Target, phosphoribosyl-AMP cyclohydrolase: MSEQSAPSPTPAAELSSDPASPLPQEIASALKRDSSGLVAAIVQQHDTNEVLMLGWMDDEALHRTMTSGRVTFYSRSRQEYWRKGDTSGHVQFVKSVALDCDGDALLIRVDQIGAACHTGTRTCFDGRDFTVVTGHRE

Starting binder: GEEEEEEEEERRRREQRIVRELLRAAREYYRAEYPGGEGSERMREFLRTRREVAENFLRQIRNR

All structures and effects described here are computed by a prediction model, not measured, and real binding may differ.

## Candidate 1: Ala25→Asp

Ala25, in the binder's first helix, rests against the target's Thr67. The predicted grip of the Ala25→Asp variant on the target loosens, and the starting design remains the running best.

The model cannot place this variant reliably, so there are no new contacts to read. Putting a charge where a methyl group met the target may be costly in this particular design.

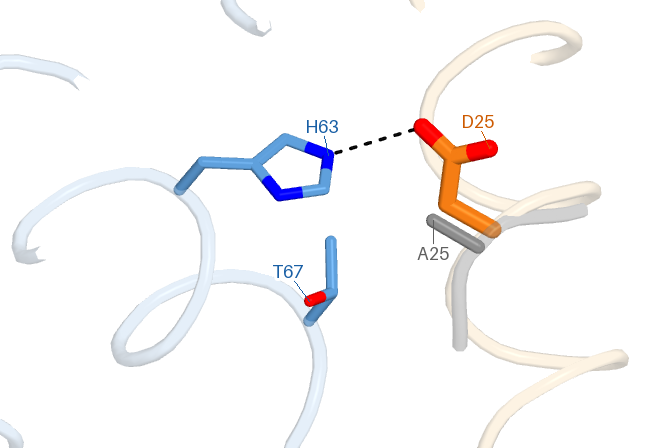
Ala25→Asp near target His63 and Thr67, with the old side chain in gray, the new one in orange and target residues in blue. Only one of the repeated predictions is pictured each time, with dashes for its possible hydrogen bonds; a bond that most other predictions lack is treated as absent in the text.

## Candidate 2: Ala25→Ser + Arg50→His + Leu58→Phe

Ala25 touches the target's Thr67. In the binder's second helix, Arg50 lies against target Thr67 and Gly69, and Leu58 against target Ile27. Honestly, this mutant looks like a large step backward in predicted binding, and it is dropped.

No dependable binding pose emerges. Rigid rings may fit poorly where more flexible chains lay, but the three mutations cannot be judged separately.

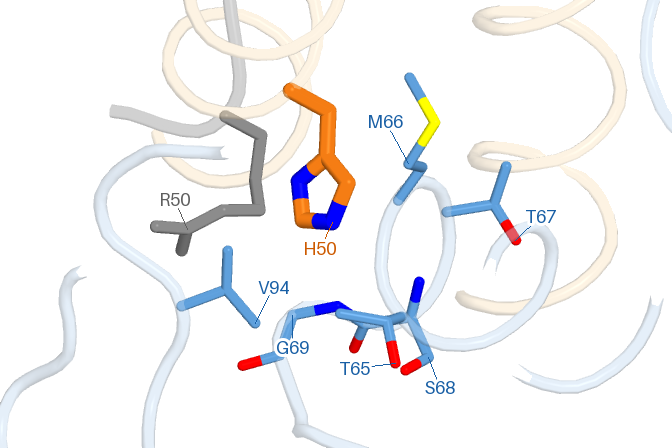
Arg50→His beside target Met66, Thr67, Ser68 and Gly69.

## Candidate 3: Arg50→Met + Asn56→Ser + Phe57→Leu

All three sites are in the binder's second helix. Arg50 meets target Thr67 and Gly69, Asn56 has no lasting partner, and Phe57 sits among target Ile27, Met66, Val97, Ala98, Leu99 and Leu106. The combination is predicted to be strongly favorable for binding and becomes the running best.

Met50 keeps the arginine's contacts without its charge, and Ser56 stays free. Leu57 retains Ile27, Met66, Val97 and Ala98 but no longer reaches Leu99 or Leu106. A smaller aliphatic side chain may let the helix settle better on this hydrophobic patch, though the gain belongs to the set.

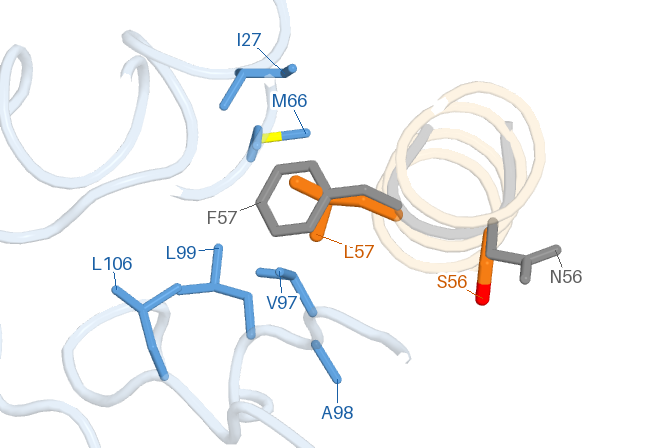
Phe57→Leu and Asn56→Ser with target Ile27, Met66, Val97, Ala98, Leu99 and Leu106.

## Candidate 4: Leu22→Phe + Ala25→Gly + Phe46→Trp

In the binder's first helix, Leu22 touches target Pro24 and Thr67, and Ala25 also touches Thr67. Phe46, in the second helix, covers target Ser68. The modelled interface after these mutations is plausibly far less stable, so none is kept.

The binder's position becomes uncertain. Larger rings could crowd the target helix bearing Thr67 and Ser68, while glycine removes a methyl group and tends to destabilize helices.

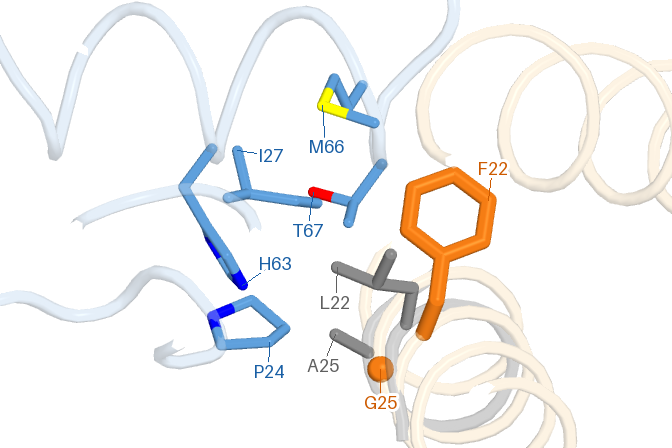
Leu22→Phe and Ala25→Gly, overlaid on the earlier pose, near target Pro24, His63 and Thr67.

## Candidate 5: Gly37→Leu

Gly37 lies in the loop joining the binder's helices and makes no steady contact with the target. On the matter of Gly37→Leu, predicted binding improves, and the variant becomes the running best.

Leu37 does not engage the target either, so contacts do not explain the gain. Replacing glycine may restrict the loop and help hold the helices in position.

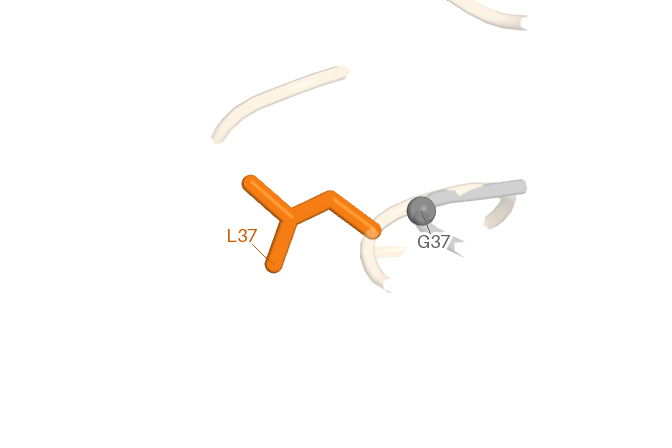
Gly37→Leu, with no target residue near enough to draw.

## Candidate 6: Ala54→Ile

Ala54, in the binder's second helix, only grazes the target's Met66. Seemingly, the Ala54→Ile variant's predicted affinity is lower than that of the running best, and alanine stays.

Ile54 still only brushes Met66, while binder Met50 loses its contact with target Thr67. The branched side chain perhaps disturbs the packing of its neighbors.

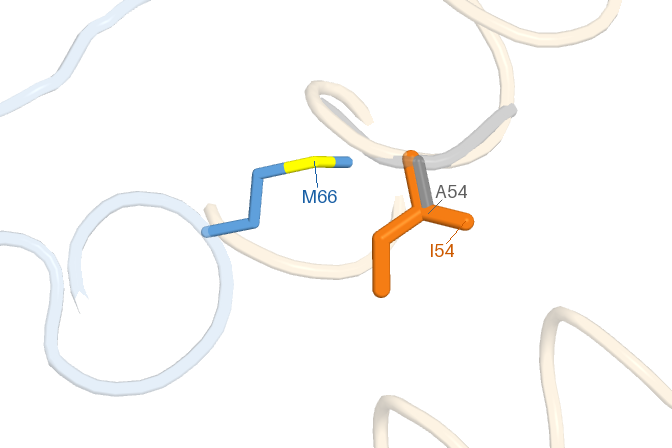
Ala54→Ile beside target Met66.

## Candidate 7: Ala25→Thr + Tyr29→Glu + Glu33→Trp

Along the binder's first helix, Ala25 touches target Thr67, Tyr29 lies on target Ser68 and hydrogen-bonds to target Arg83, and Glu33 forms a salt bridge with that same arginine. The variant's computed grip on the target loosens, and it is set aside.

Thr25 keeps the Thr67 contact, but Glu29 only skims Thr67, and Trp33 leans on Arg83 with no charge to pair with it. Losing the tyrosine's packing and the polar links to Arg83 is a likely cost.

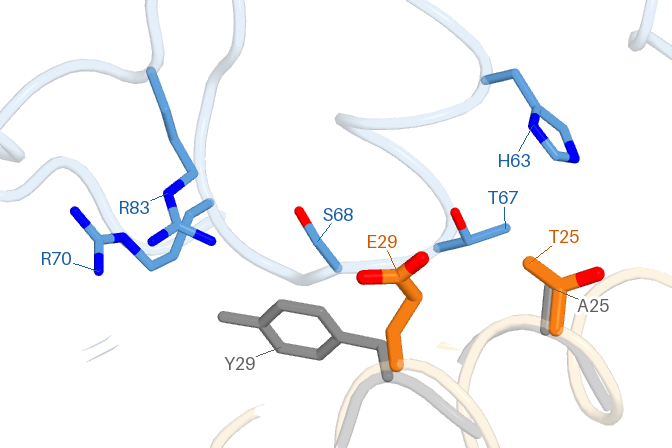
Tyr29→Glu and Ala25→Thr near target Thr67, Ser68 and Arg83.

## Candidate 8: Phe46→Met + Val53→Pro + Leu57→Ile

In the binder's second helix, Phe46 contacts target Ser68, Val53 contacts target Val97, and Leu57 nestles among target Ile27, Met66, Val97 and Ala98. Honestly, the mutant looks like a major step backward in the prediction, and it goes no further.

The model finds no convincing arrangement of the complex. Proline is a natural suspect, since it lacks the backbone NH that a helix needs, but the other mutations also alter interface packing.

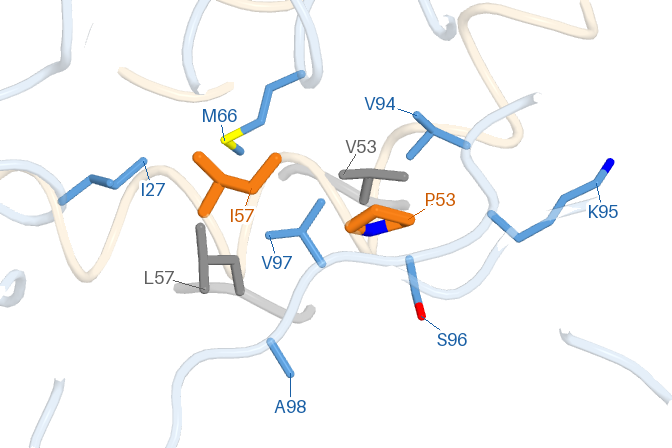
Leu57→Ile and Val53→Pro, overlaid on the earlier pose, with target Ile27, Met66, Val97 and Ala98.

## Candidate 9: Ile18→Val + Glu21→Arg + Gln60→Ser

In the binder's first helix, Ile18 touches target Pro24 and Glu26, and Glu21 just reaches Pro24. Gln60, in the second, lies against target Ala98 and Leu99 and hydrogen-bonds to the Leu99 backbone. The set is computed to be favorable for binding and takes over as the running best.

Val18 keeps the isoleucine's partners. Arg21 lies along Pro24 and hydrogen-bonds to the backbone of target Pro22, and Ser60 retains Ala98 and the bond to Leu99. Binder Val53 now meets target Met66, while binder Ser56 and the Leu57 backbone both hydrogen-bond to the backbone of target Val97.

In exchange, binder Arg14 loses its salt bridge to target Glu26, binder Leu58 leaves target Ile27, and binder Arg64 loses its bond to the target's Cys101 backbone. The shorter serine may let the second helix approach the target strand more closely, although no mutation is isolated here.

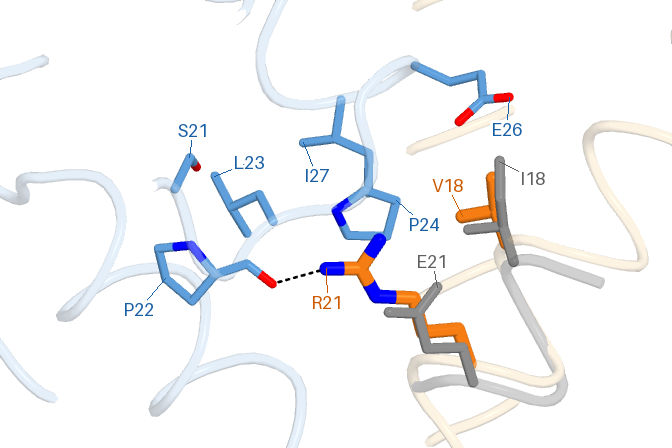
Ile18→Val and Glu21→Arg beside target Pro22, Pro24 and Glu26.

## Candidate 10: Ala25→Asp + Tyr30→Phe + Arg64→Gln

Binder Ala25 touches target Thr67, Tyr30 in the same helix has no regular partner, and the binder's terminal Arg64 rests on target Ala30 and Cys101. The predicted interface is plausibly as stable as before, and the running best stands.

Asp25 now has a defined place, touching Thr67 and hydrogen-bonding to target His63. Phe30 stays out of contact. Gln64 keeps Cys101 and trades Ala30 for a hydrogen bond to the target's Asp100 backbone. Such exposed bonds may gain little over bonding to water.

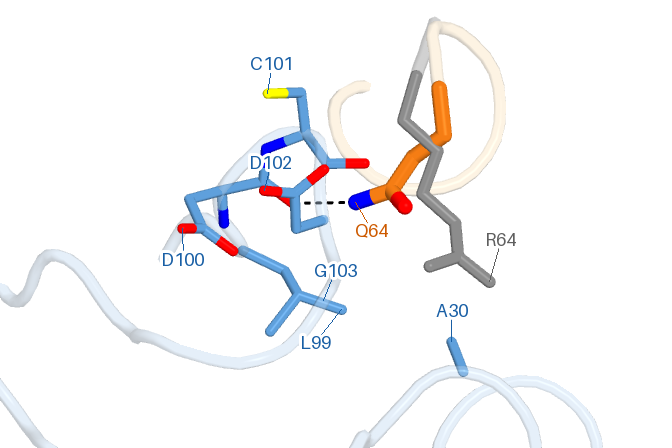
Arg64→Gln near target Ala30, Asp100 and Cys101.

## Candidate 11: Ala54→Ile

In the current running best, binder Ala54 still makes only glancing contact with target Met66. On the matter of Ala54→Ile, modelled binding suffers, and the mutation is discarded.

This time Ile54 does pack against Met66, and binder Leu22 gains target Thr67, but binder Val53 loses Met66. As in candidate 6, the extra bulk seems to come at a neighbor's expense.

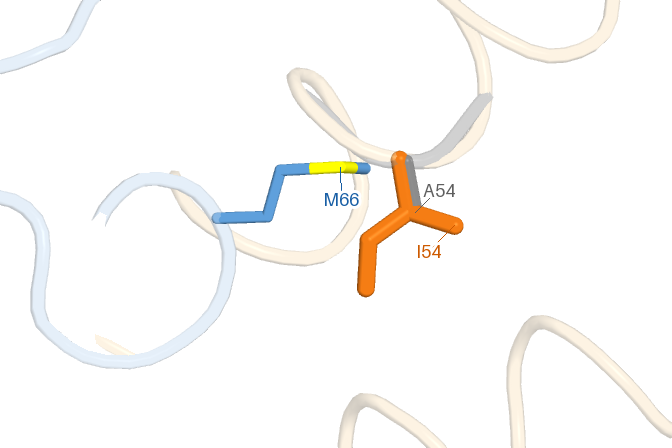
Ala54→Ile and the target's Met66.

## Candidate 12: Ala25→Asp

Binder Ala25, against target Thr67, is the only residue changed. Seemingly, the variant's predicted affinity is about the same as that of the running best, which keeps its alanine.

Asp25 touches target His63 and Thr67 and hydrogen-bonds to the histidine, perhaps just repaying the cost of shedding water. The same mutation hurt in candidate 1, so its effect depends on the surrounding design; the improved interface may accommodate it more easily.

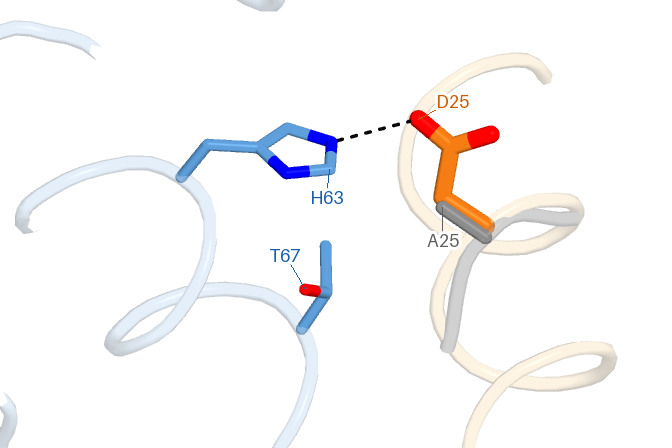
Ala25→Asp with target His63 and Thr67.

## Candidate 13: Gly1→Pro

Gly1, at the binder's N-terminus, has no consistent contact with the target. The expected grip of the Gly1→Pro variant neither tightens nor loosens, and glycine remains.

Pro1 is also clear of the target, and stiffening a free end probably matters little.

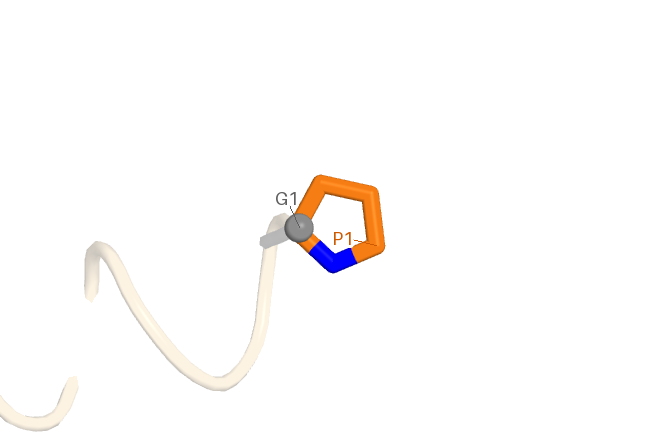
Gly1→Pro, with the old binder overlaid on the new pose and no target residue in range.

## Candidate 14: Glu5→Gly + Glu7→Thr + Gln16→Glu

These residues belong to the binder's first helix, and none engages the target steadily. Honestly, the mutant looks like a wash for predicted binding, so the running best is unchanged.

The replacements form no stable contacts either. This stretch apparently tolerates altered charge and even a glycine, presumably because it lies outside the interface.

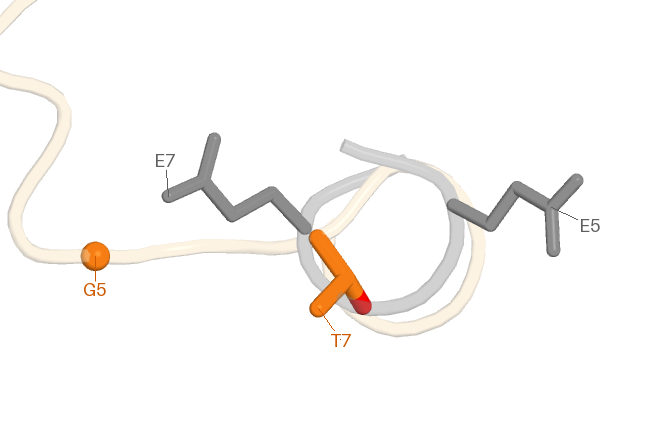
Glu5→Gly and Glu7→Thr, with the old binder overlaid on the new pose and no target residue nearby.

## Candidate 15: Met43→Glu + Ala54→Ile + Arg64→Gln

In the binder's second helix, Met43 has no steady target partner and Ala54 grazes target Met66. The terminal Arg64 touches target Ala30 and Cys101. The trio is predicted to be unfavorable for binding and is not carried forward.

Glu43 stays free, and Gln64 again touches Cys101 and bonds to the target's Asp100 backbone. Ile54 presses on Met66 and binder Leu22 gains target Thr67, but binder Val53 loses Met66 and binder Leu57 loses target Leu99. Ile54 is the likeliest cause, given its effect alone.

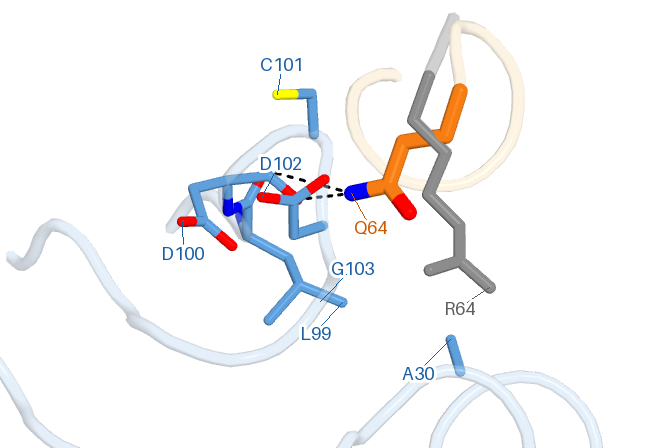
Arg64→Gln beside target Ala30, Asp100 and Cys101.

## Candidate 16: Arg20→Gln + Ala25→Asp + Tyr30→Phe

Of these first-helix binder residues, only Ala25 holds a contact, with target Thr67. The computed interface is plausibly just as stable afterward, and the running best is retained.

Asp25 repeats its packing on target His63 and Thr67 and its hydrogen bond to His63. Gln20 and Phe30 remain unengaged, consistent with the result for Ala25→Asp alone in candidate 12.

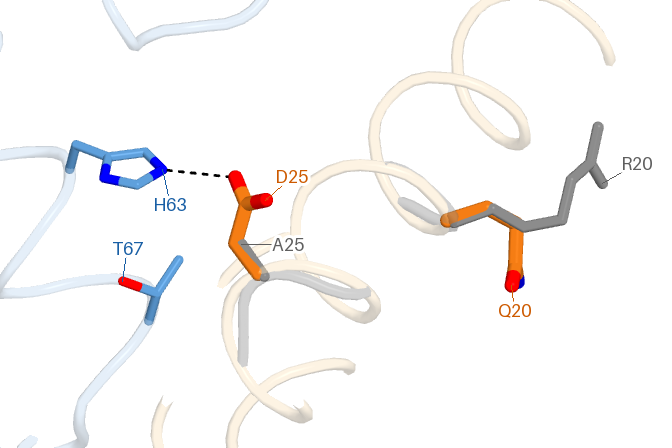
Ala25→Asp and Arg20→Gln, with the old binder overlaid on the new pose, near target His63 and Thr67.

## Candidate 17: Val18→Trp + Ser60→Glu + Ile61→His

Binder Val18 sits on target Pro24 and Glu26. Late in the second helix, Ser60 touches target Ala98 and bonds to the target's Leu99 backbone, while Ile61 contacts target Ile27 and Ala30. As for these mutations, predicted binding suffers badly, and they are rejected.

The complex no longer has a trustworthy pose. Tryptophan may be too bulky, glutamate brings a negative charge toward backbone carbonyls, and histidine is polar for a hydrophobic patch. Any of these could contribute.

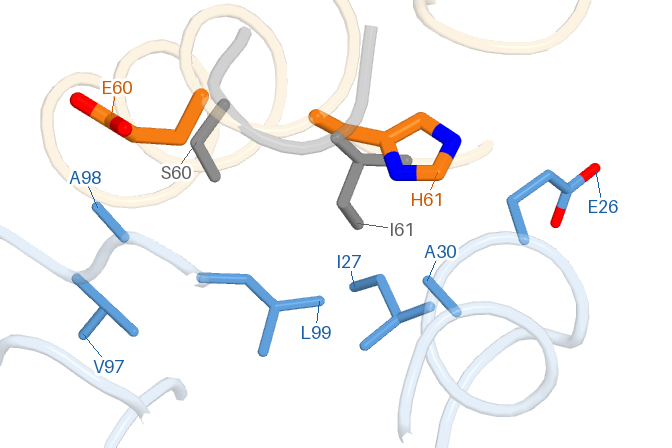
Ile61→His and Ser60→Glu, overlaid on the earlier pose, with target Ile27, Ala30, Ala98 and Leu99.

## Candidate 18: Leu22→Val + Tyr29→Gln + Leu57→Tyr

Binder Leu22 touches target Pro24, and Tyr29 spans target Ser68 and Arg83. Leu57 sits among target Ile27, Met66, Val97, Ala98 and Leu99, with its backbone bonded to Val97. Seemingly, this variant's modelled affinity is far lower than that of the running best, which stays in place.

Where the variant would sit is unresolved. Phenylalanine occupied position 57 at the start, so a ring can fit, but tyrosine's hydroxyl may be hard to bury. Reduced packing at positions 22 and 29 could matter as much.

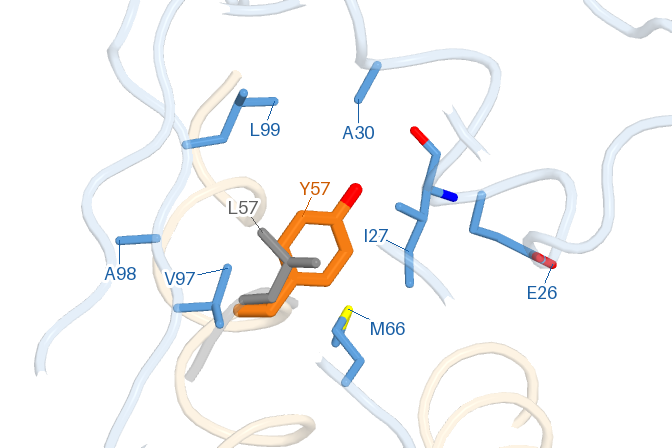
Leu57→Tyr, overlaid on the earlier pose, among target Ile27, Met66, Val97, Ala98 and Leu99.

## Candidate 19: Ala25→Leu + Tyr29→Phe + Ser60→Ala

Binder Ala25 meets target Thr67, Tyr29 touches target Ser68 and hydrogen-bonds to target Arg83, and Ser60 touches target Ala98 and bonds to the target's Leu99 backbone. The variant's predicted grip loosens sharply, and it is not adopted.

The model settles on no clear placement. The mutations at 29 and 60 each remove a hydroxyl from a hydrogen-bonding residue, and leucine may crowd Thr67, but their shares of the loss are unknown.

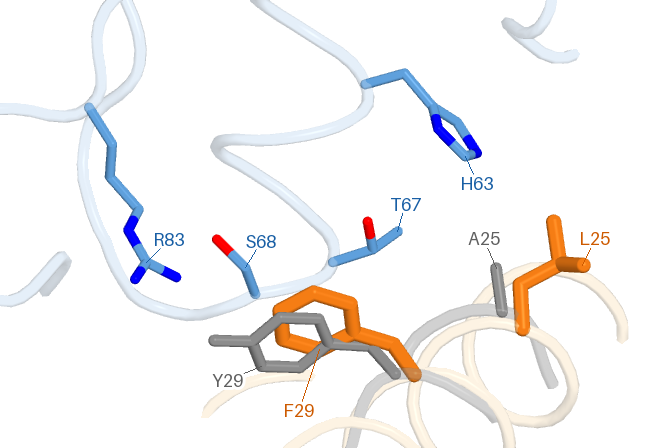
Tyr29→Phe and Ala25→Leu, overlaid on the earlier pose, near target Thr67, Ser68 and Arg83.

## The overall best and what the target favors

Candidate 9 is the overall best, carrying Ile18→Val + Glu21→Arg + Gly37→Leu + Arg50→Met + Asn56→Ser + Phe57→Leu + Gln60→Ser. It is predicted to bind far better than the starting design, with a confidently modelled interface.

Final binder: GEEEEEEEEERRRREQRVVRRLLRAAREYYRAEYPGLEGSERMREFLRTMREVAESLLRSIRNR

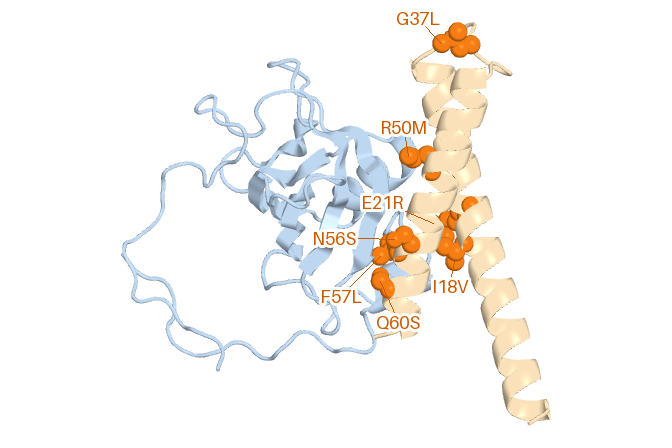
The final complex, with the target in pale blue, the binder in pale orange and side chains that differ from the start as orange spheres.

The predictions favor medium-sized hydrophobic side chains on the binder's second helix. Leu57 is central, with Val53 and Ile61 on either side, together covering target Ile27, Ala30, Met66, Val94 and the Val97 to Leu99 strand. Small polar residues, Ser56 and Ser60, suit that strand's available backbone.

Along target Thr67 to Gly69, the favored binder offers small Ala25 and Ala26, uncharged Met50, and aromatic Phe46 and Tyr29, the last also bonding to target Arg83. Around target Pro24, it uses aliphatic Val18 and Leu22, with Arg21 reaching the target's Pro22 backbone. Leucine is preferred over glycine at binder loop position 37, despite making no steady contact.

The clearest thing to avoid is isoleucine in place of binder Ala54. Sets of mutations that replace Tyr29, put proline in the second helix, or bring bulky or polar rings into hydrophobic contacts also fare poorly in the predictions, though individual blame is uncertain. Aspartate at binder position 25 is at best neutral despite its hydrogen bond, and the changes tried near the binder's N-terminus bring no predicted gain.